# A nanobody against an Aureimonas DUF6894 domain-containing protein

The binder covers a mixed surface on this Aureimonas protein: a largely nonpolar helix face, a tryptophan-bearing loop, and neighboring strands dotted with acidic side chains.

Target sequence: MRYFLHLIQTYETVRDPEGSVHPNLADARGEAVDAARQMMSGAVRGGWDISDWAIEIADEHGVILDRLPFSSTLRPAERAASSPSPDADREVAAETNR

Starting nanobody: QVQLVESGGGLVQAGGSLRLSCAASGLRIIFLTVGWFRQAPGKEREFVAAIDIQGKTDYADSVKGRFTISRDNSKNTQYLQMNSLKPEDTAVYYCAALAIQEYYTADDYFYWGQGTQVTVSS

This is the structural model for those sequences.
Amino acid sequence: MRYFLHLIQTYETVRDPEGSVHPNLADARGEAVDAARQMMSGAVRGGWDISDWAIEIADEHGVILDRLPFSSTLRPAERAASSPSPDADREVAAETNR
Amino acid sequence: QVQLVESGGGLVQAGGSLRLSCAASGLRIIFLTVGWFRQAPGKEREFVAAIDIQGKTDYADSVKGRFTISRDNSKNTQYLQMNSLKPEDTAVYYCAALAIQEYYTADDYFYWGQGTQVTVSS
């Protein structure tokens, strides 16, 4: 299935003119995550924060299937603390405790 | 990671043509502003041409009308067609990618190729 990864910048949108073929939306999201991280990696080295950009994933009919903020591709650097408690705990849920 | 490899440089007589290629890997070229810079011995590196992620092109005044930048998304490669070459076009040509704000400035690009020599004899 063909997916279109449109880049949403602060003041303009850059449309994906060709799209890319993926077996499903989860795979298309994989390309979007990789692209966001690679662009941020380059930008950070020059001192630019583009984490407020996003990628919109659309189908061939223009229906928006997902919106991926660049910042959502970054994870907190949590090395901590084995918690004092795993009970109410924490091993859990998407954003939960992670 | 993004990597860039230039090719197509060489020796050519004045008035001749060359096409430089810059093959990208690690990211689809549609997400990259791509620029060409050149550096002659004893001179500063200077802007030649760029194509932004929307496909808009821009050129240094010294090459306008003679050079054309383009891209082929299926090969993940961009090209610099250089026509009507002059001895003053002699330089090492560098492909650069991922400029955020200003594509005229080498410092705004984060990925660079190793360069390809272009020599134009009179």

No binder here has been made or tested; all structures and binding outcomes are computed predictions. Numbering runs sequentially along each chain, without an antibody scheme. Each mutant is built on and compared with the working design, the best so far.

## The helix face

Is predicted binding diminished in the p.Phe31Leu, p.Phe110Asn mutant? Yes, greatly. In the working design, CDR1 Phe31 rests against target Leu5, Ala35 and Met39, and CDR3 Phe110 covers target Gly42, Ala43, Gly46 and Trp48. The mutant has no reliable pose, plausibly because both nonpolar patches lose an aromatic ring.

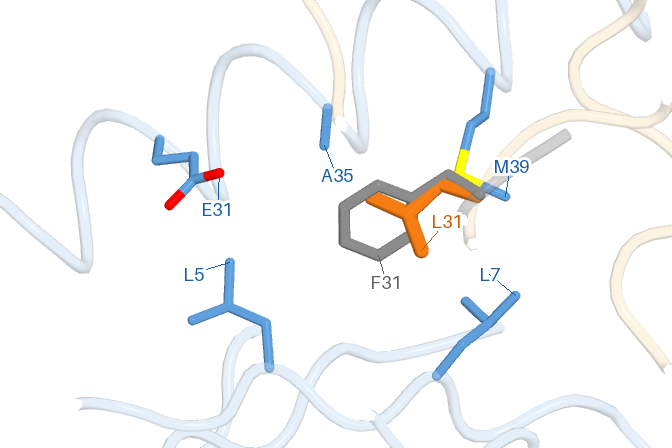
Binder p.Phe31Leu near target Leu5, Ala35 and Met39, with the old side chain gray, the new one orange and target residues blue. Throughout, dashed lines are the polar contacts of just the one model drawn; the description keeps to bonds found in a majority of the models.

Does the p.Gln54Asn, p.Leu98Phe mutant outperform the working design? No, it is predicted to underperform. The shorter CDR2 Asn54 gives up glutamine's hydrogen bond to target Glu12 and its packing against Val14. CDR3 Phe98 keeps target Met39 but exchanges Gly42 for Trp53, while binder Ile100 loses target Ile50. Either substitution could be responsible.

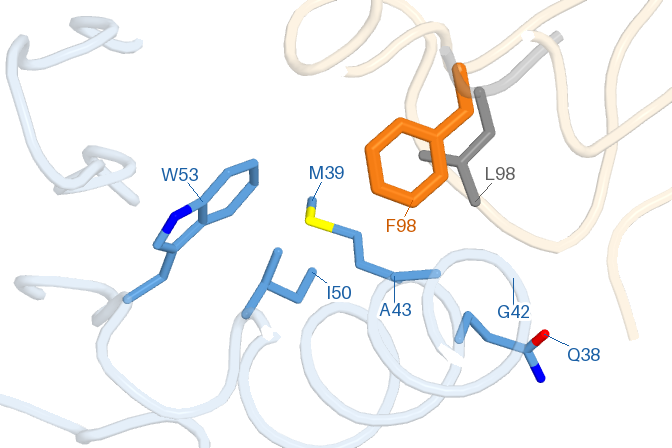
Binder p.Leu98Phe near target Met39, Gly42 and Trp53.

Tell me whether p.Arg28Phe with p.Phe31Leu affects binding. It seems to: predicted binding weakens sharply, and no dependable pose emerges. CDR1 Arg28 forms salt bridges with target Asp16 and Glu31, which uncharged phenylalanine cannot replace. Leucine also offers the helix less surface than Phe31.

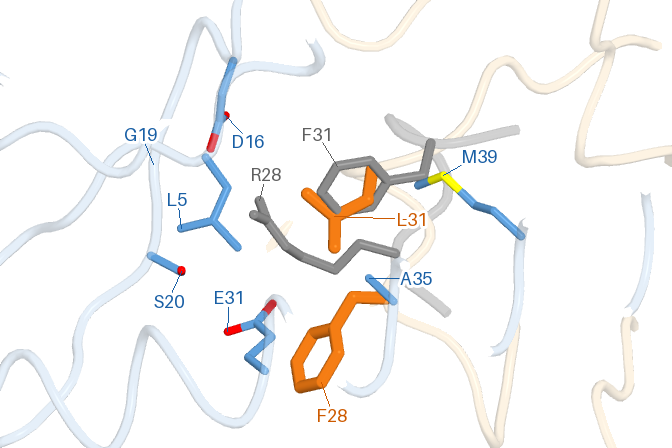
Binder p.Arg28Phe and p.Phe31Leu near target Asp16, Glu31 and Met39.

Is modelled binding diminished with p.Phe31Asn and p.Asp108Gly? Yes, severely, leaving the pose uncertain. Polar asparagine is probably a poor match for the nonpolar site of Phe31, and glycine lacks the side chain of CDR3 Asp108, which hydrogen-bonds to target Trp48.

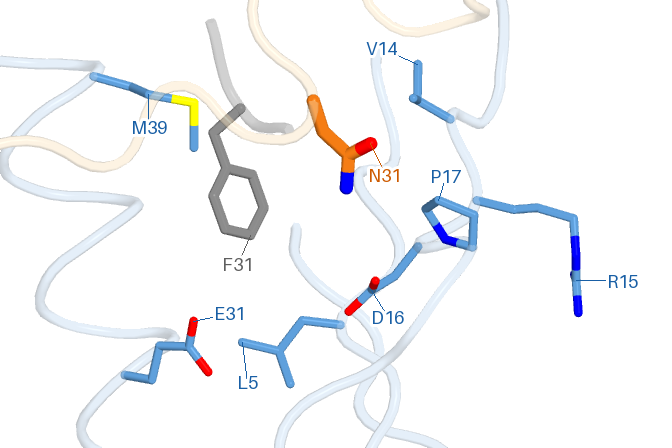
Binder p.Phe31Asn, laid onto the earlier pose, near target Leu5 and Met39.

Does the p.Ile30Leu, p.Tyr111Phe mutant outperform the working design? No, its predicted binding is weaker. CDR1 Leu30 meets target Asp16 just as isoleucine does. CDR3 Phe111 still touches target Gly42 but, lacking a hydroxyl, loses the hydrogen bond to the target's Gln38 backbone. That loss may contribute, though other contacts shift too.

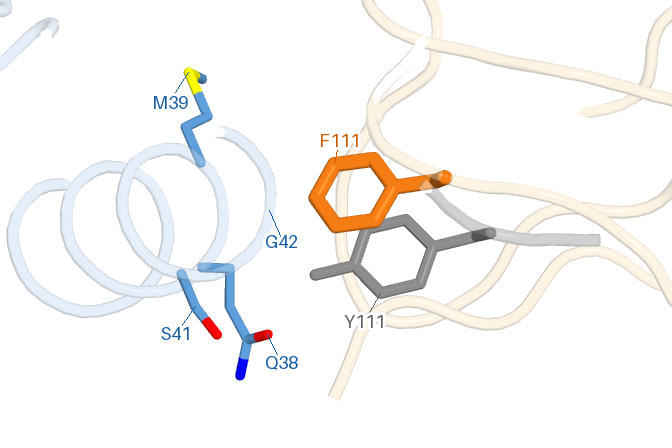
Binder p.Tyr111Phe near target Gln38 and Gly42.

## The helix end and the adjoining loop

Tell me whether p.Ile53Thr with p.Phe110Trp affects binding. It seems to: predicted binding improves. CDR2 Thr53 preserves isoleucine's contact with target Val14. Trp110 keeps target Gly42, Ala43 and Trp48, drops Gly46, and reaches Met39, Ile50 and Trp53. The larger ring may fill this nonpolar patch better, although its effect is not isolated. This mutant becomes the working design.

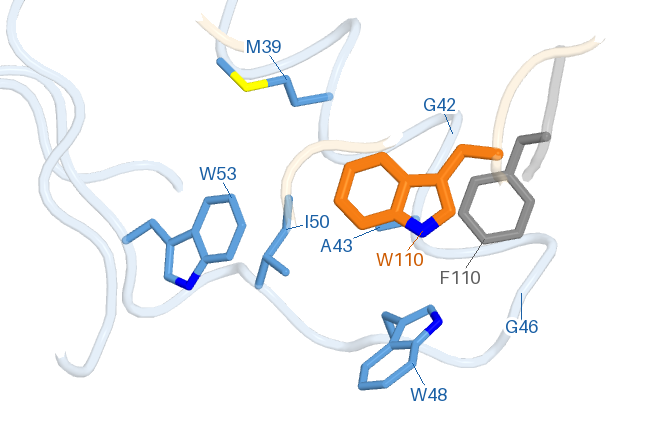
Binder p.Phe110Trp near target Met39, Trp48, Ile50 and Trp53.

Is predicted binding diminished in the p.Arg28Met, p.Trp110Leu mutant? Yes, heavily, and its placement is unclear. Methionine is long but has no charge for target Asp16 and Glu31, while leucine probably cannot span the patch beneath the binder's tryptophan.

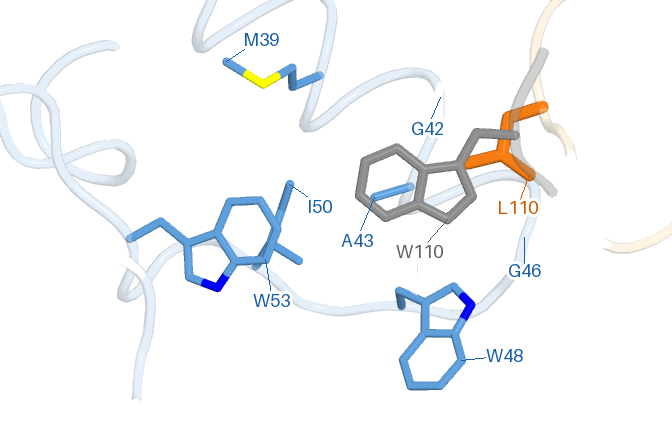
Binder p.Trp110Leu near target Gly42, Ala43 and Trp48.

Does the p.Leu27Lys, p.Tyr111Leu mutant outperform the working design? No, it is predicted to fall far short, with no trustworthy pose. Lysine brings a charge where CDR1 Leu27 lies against nonpolar target Ala35 and Met39. Leu111 lacks both the ring and the hydroxyl that tyrosine presents to the helix. Both substitutions may be costly.

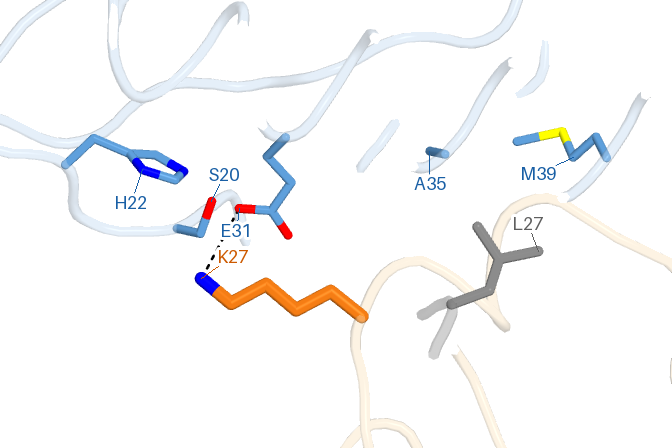
Binder p.Leu27Lys near target Ala35 and Met39.

## The acidic patch

Tell me whether p.Arg28His with p.Thr53Ser affects binding. It seems to: modelled binding weakens greatly. His28, shorter and usually neutral, touches and hydrogen-bonds to target Glu31 but makes neither of arginine's salt bridges. Ser53, a methyl group smaller than threonine, only grazes target Val14. Lost charge pairing and lost packing may both matter.

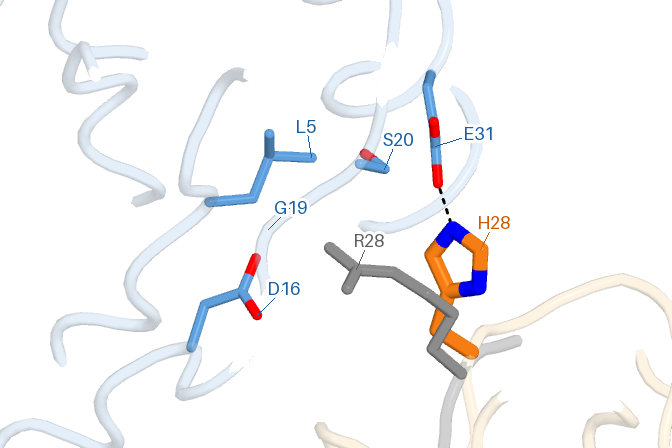
Binder p.Arg28His near target Asp16 and Glu31.

Is predicted binding diminished with p.Gly26Asn and p.Arg28Asp? Yes, drastically, and no pose is convincing. CDR1 Gly26 merely brushes target Asp34 and Gln38, so asparagine's effect is hard to judge. Asp28 replaces a positive charge with a negative one, which target Asp16 and Glu31 would likely repel.

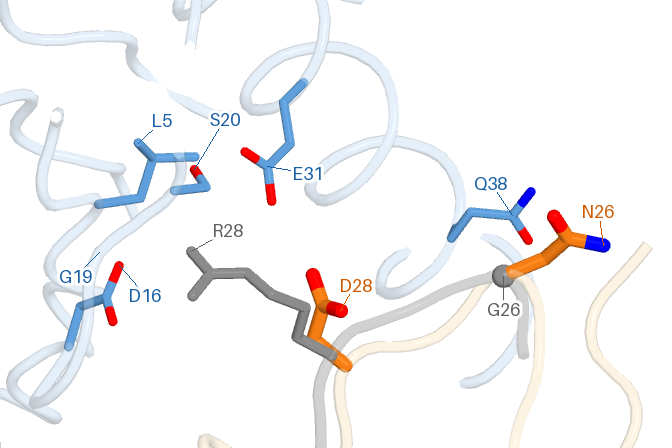
Binder p.Arg28Asp and p.Gly26Asn, laid onto the earlier pose, near target Asp16, Glu31 and Gln38.

Does the p.Leu27Ile, p.Arg28Lys mutant outperform the working design? Yes, it is predicted to bind better. Lys28 retains both salt bridges, lies against target Leu5 and Asp16, and hydrogen-bonds to Ser20. Ile27 keeps target Met39 but loses Ala35. Elsewhere, binder Gln54 and Ser74 gain hydrogen bonds, while Trp110 loses target Trp48 and Ile50. Lysine may fit the acidic patch more snugly, but the pair shares the credit and enters the working design.

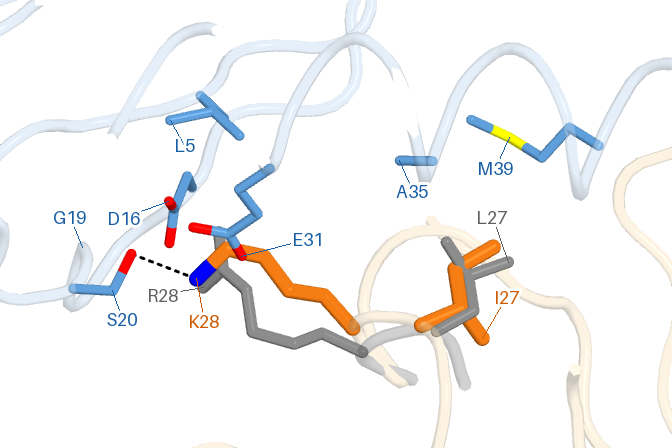
Binder p.Arg28Lys and p.Leu27Ile near target Asp16, Ser20, Glu31 and Met39.

## CDR3 and the target's tryptophans

Tell me whether p.Gln101Ile with p.Trp110Val affects binding. It seems to: predicted binding weakens greatly. Ile101 trades glutamine's hydrogen bond to target Glu12 for contact with Trp48. Val110 touches target Gly42 and Ala43, as tryptophan does, but presumably covers less surface. Binder Lys28 also loses its salt bridge to target Glu31.

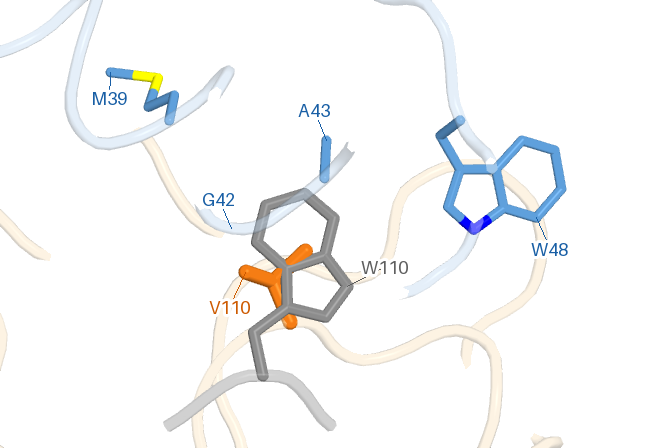
Binder p.Trp110Val near target Gly42 and Ala43.

Is predicted binding diminished in the p.Thr53Phe, p.Ile100Leu mutant? Yes, by a wide margin. Yet the partners are unchanged: target Val14 for Phe53, and target Trp48 and Trp53 for Leu100. Binder Gln54 and Ser74 lose their hydrogen bonds with target Thr13 and Glu18, so the bulky ring may be displacing its neighbors.

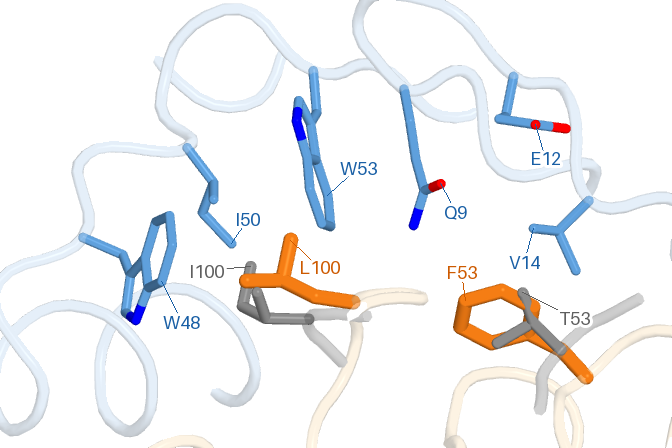
Binder p.Ile100Leu and p.Thr53Phe near target Val14, Trp48 and Trp53.

Does the p.Ile100Leu, p.Tyr111Trp mutant outperform the working design? No, they are predicted to perform alike, and neither substitution is kept. Leu100 again meets both target tryptophans, which casts suspicion on Phe53 in the previous mutant. Trp111 leans on target Gln38 in place of tyrosine's hydrogen bond, suggesting that this bond is replaceable.

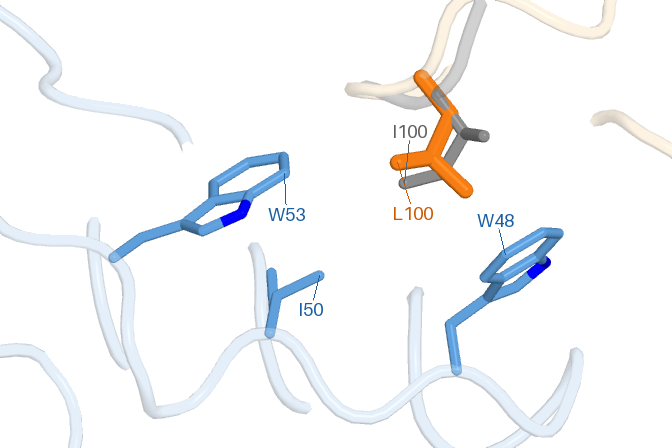
Binder p.Ile100Leu near target Trp48, Ile50 and Trp53.

Tell me whether p.Gln101Gly with p.Tyr104Glu affects binding. It seems to: predicted binding improves. Gly101 gives up the hydrogen bond to target Glu12 and hardly reaches Trp48, and neither residue at binder position 104 makes lasting target contact. These contacts do not explain the gain. CDR3 may settle differently, since its Ile100 picks up target Ile50 and its Trp110 picks up Arg45. Both substitutions join the working design.

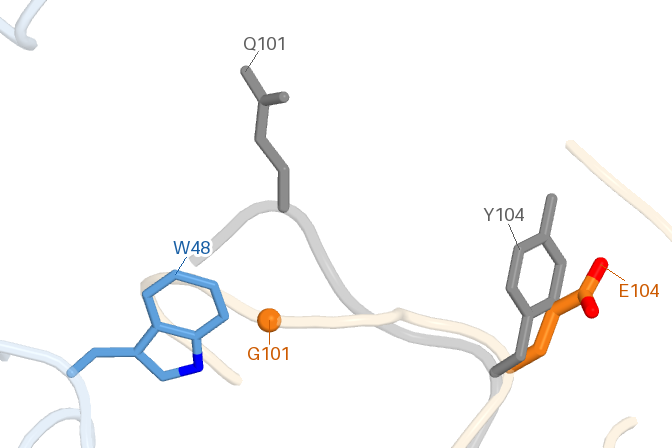
Binder p.Gln101Gly and p.Tyr104Glu near target Trp48, with the old binder laid onto the new pose.

Is predicted binding diminished with p.Gly26Ala and p.Ile100Val? No, it is about the same, and the working design stands. Ala26 loses only a glancing contact with target Gln38. Val100 keeps target Trp48 but loses Ala43, Ile50 and Trp53; the contacts do not show why this costs so little.

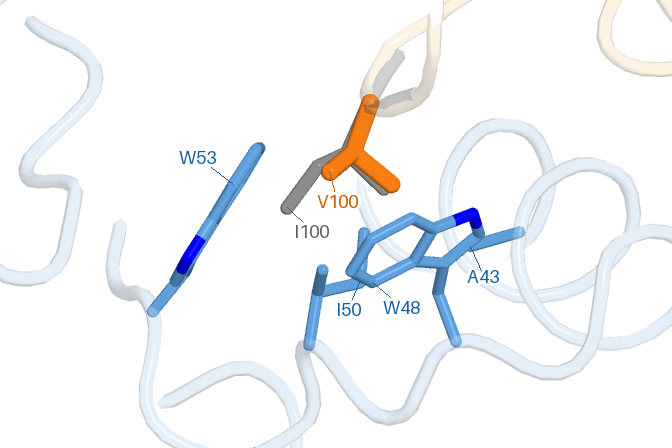
Binder p.Ile100Val near target Ala43, Trp48, Ile50 and Trp53.

## The whole interface

The best design carries p.Leu27Ile, p.Arg28Lys, p.Ile53Thr, p.Gln101Gly, p.Tyr104Glu and p.Phe110Trp. It is predicted to bind far better than the starting nanobody, with a confidently modelled interface.

Final nanobody: QVQLVESGGGLVQAGGSLRLSCAASGIKIIFLTVGWFRQAPGKEREFVAAIDTQGKTDYADSVKGRFTISRDNSKNTQYLQMNSLKPEDTAVYYCAALAIGEYETADDYWYWGQGTQVTVSS

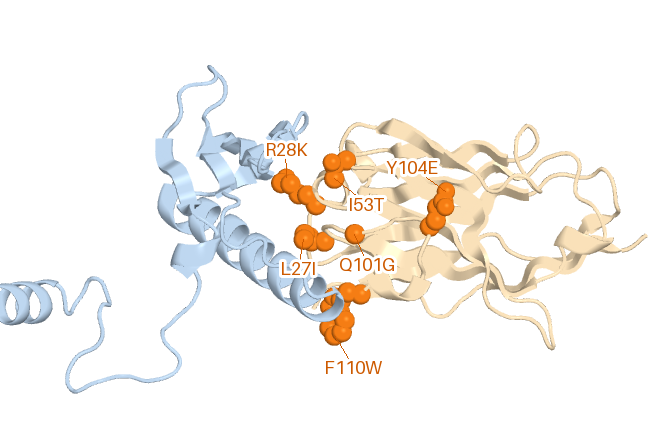
The final complex, with the target pale blue, the binder pale orange and side chains that differ from the start as orange spheres.

Because substitutions come in pairs, preferences at single positions are inferences. The predictions favor a long, positive side chain at binder position 28, facing target Asp16 and Glu31. They favor Phe31 and an aliphatic residue at 27 against the nonpolar surface around target Met39, and a large aromatic at 110 over target Gly42.

Supporting them are threonine at binder position 53 against target Val14, Gln54 reaching target Glu12, and tyrosine or tryptophan at 111 beside target Gln38. Binder position 100 appears to accept isoleucine, leucine or valine against target Trp48, and the Gly101 and Glu104 pair is favored despite little direct contact.

The predictions argue against neutral or acidic residues at binder position 28, smaller side chains at 31 or 110, a charge at 27, and serine or phenylalanine at 53.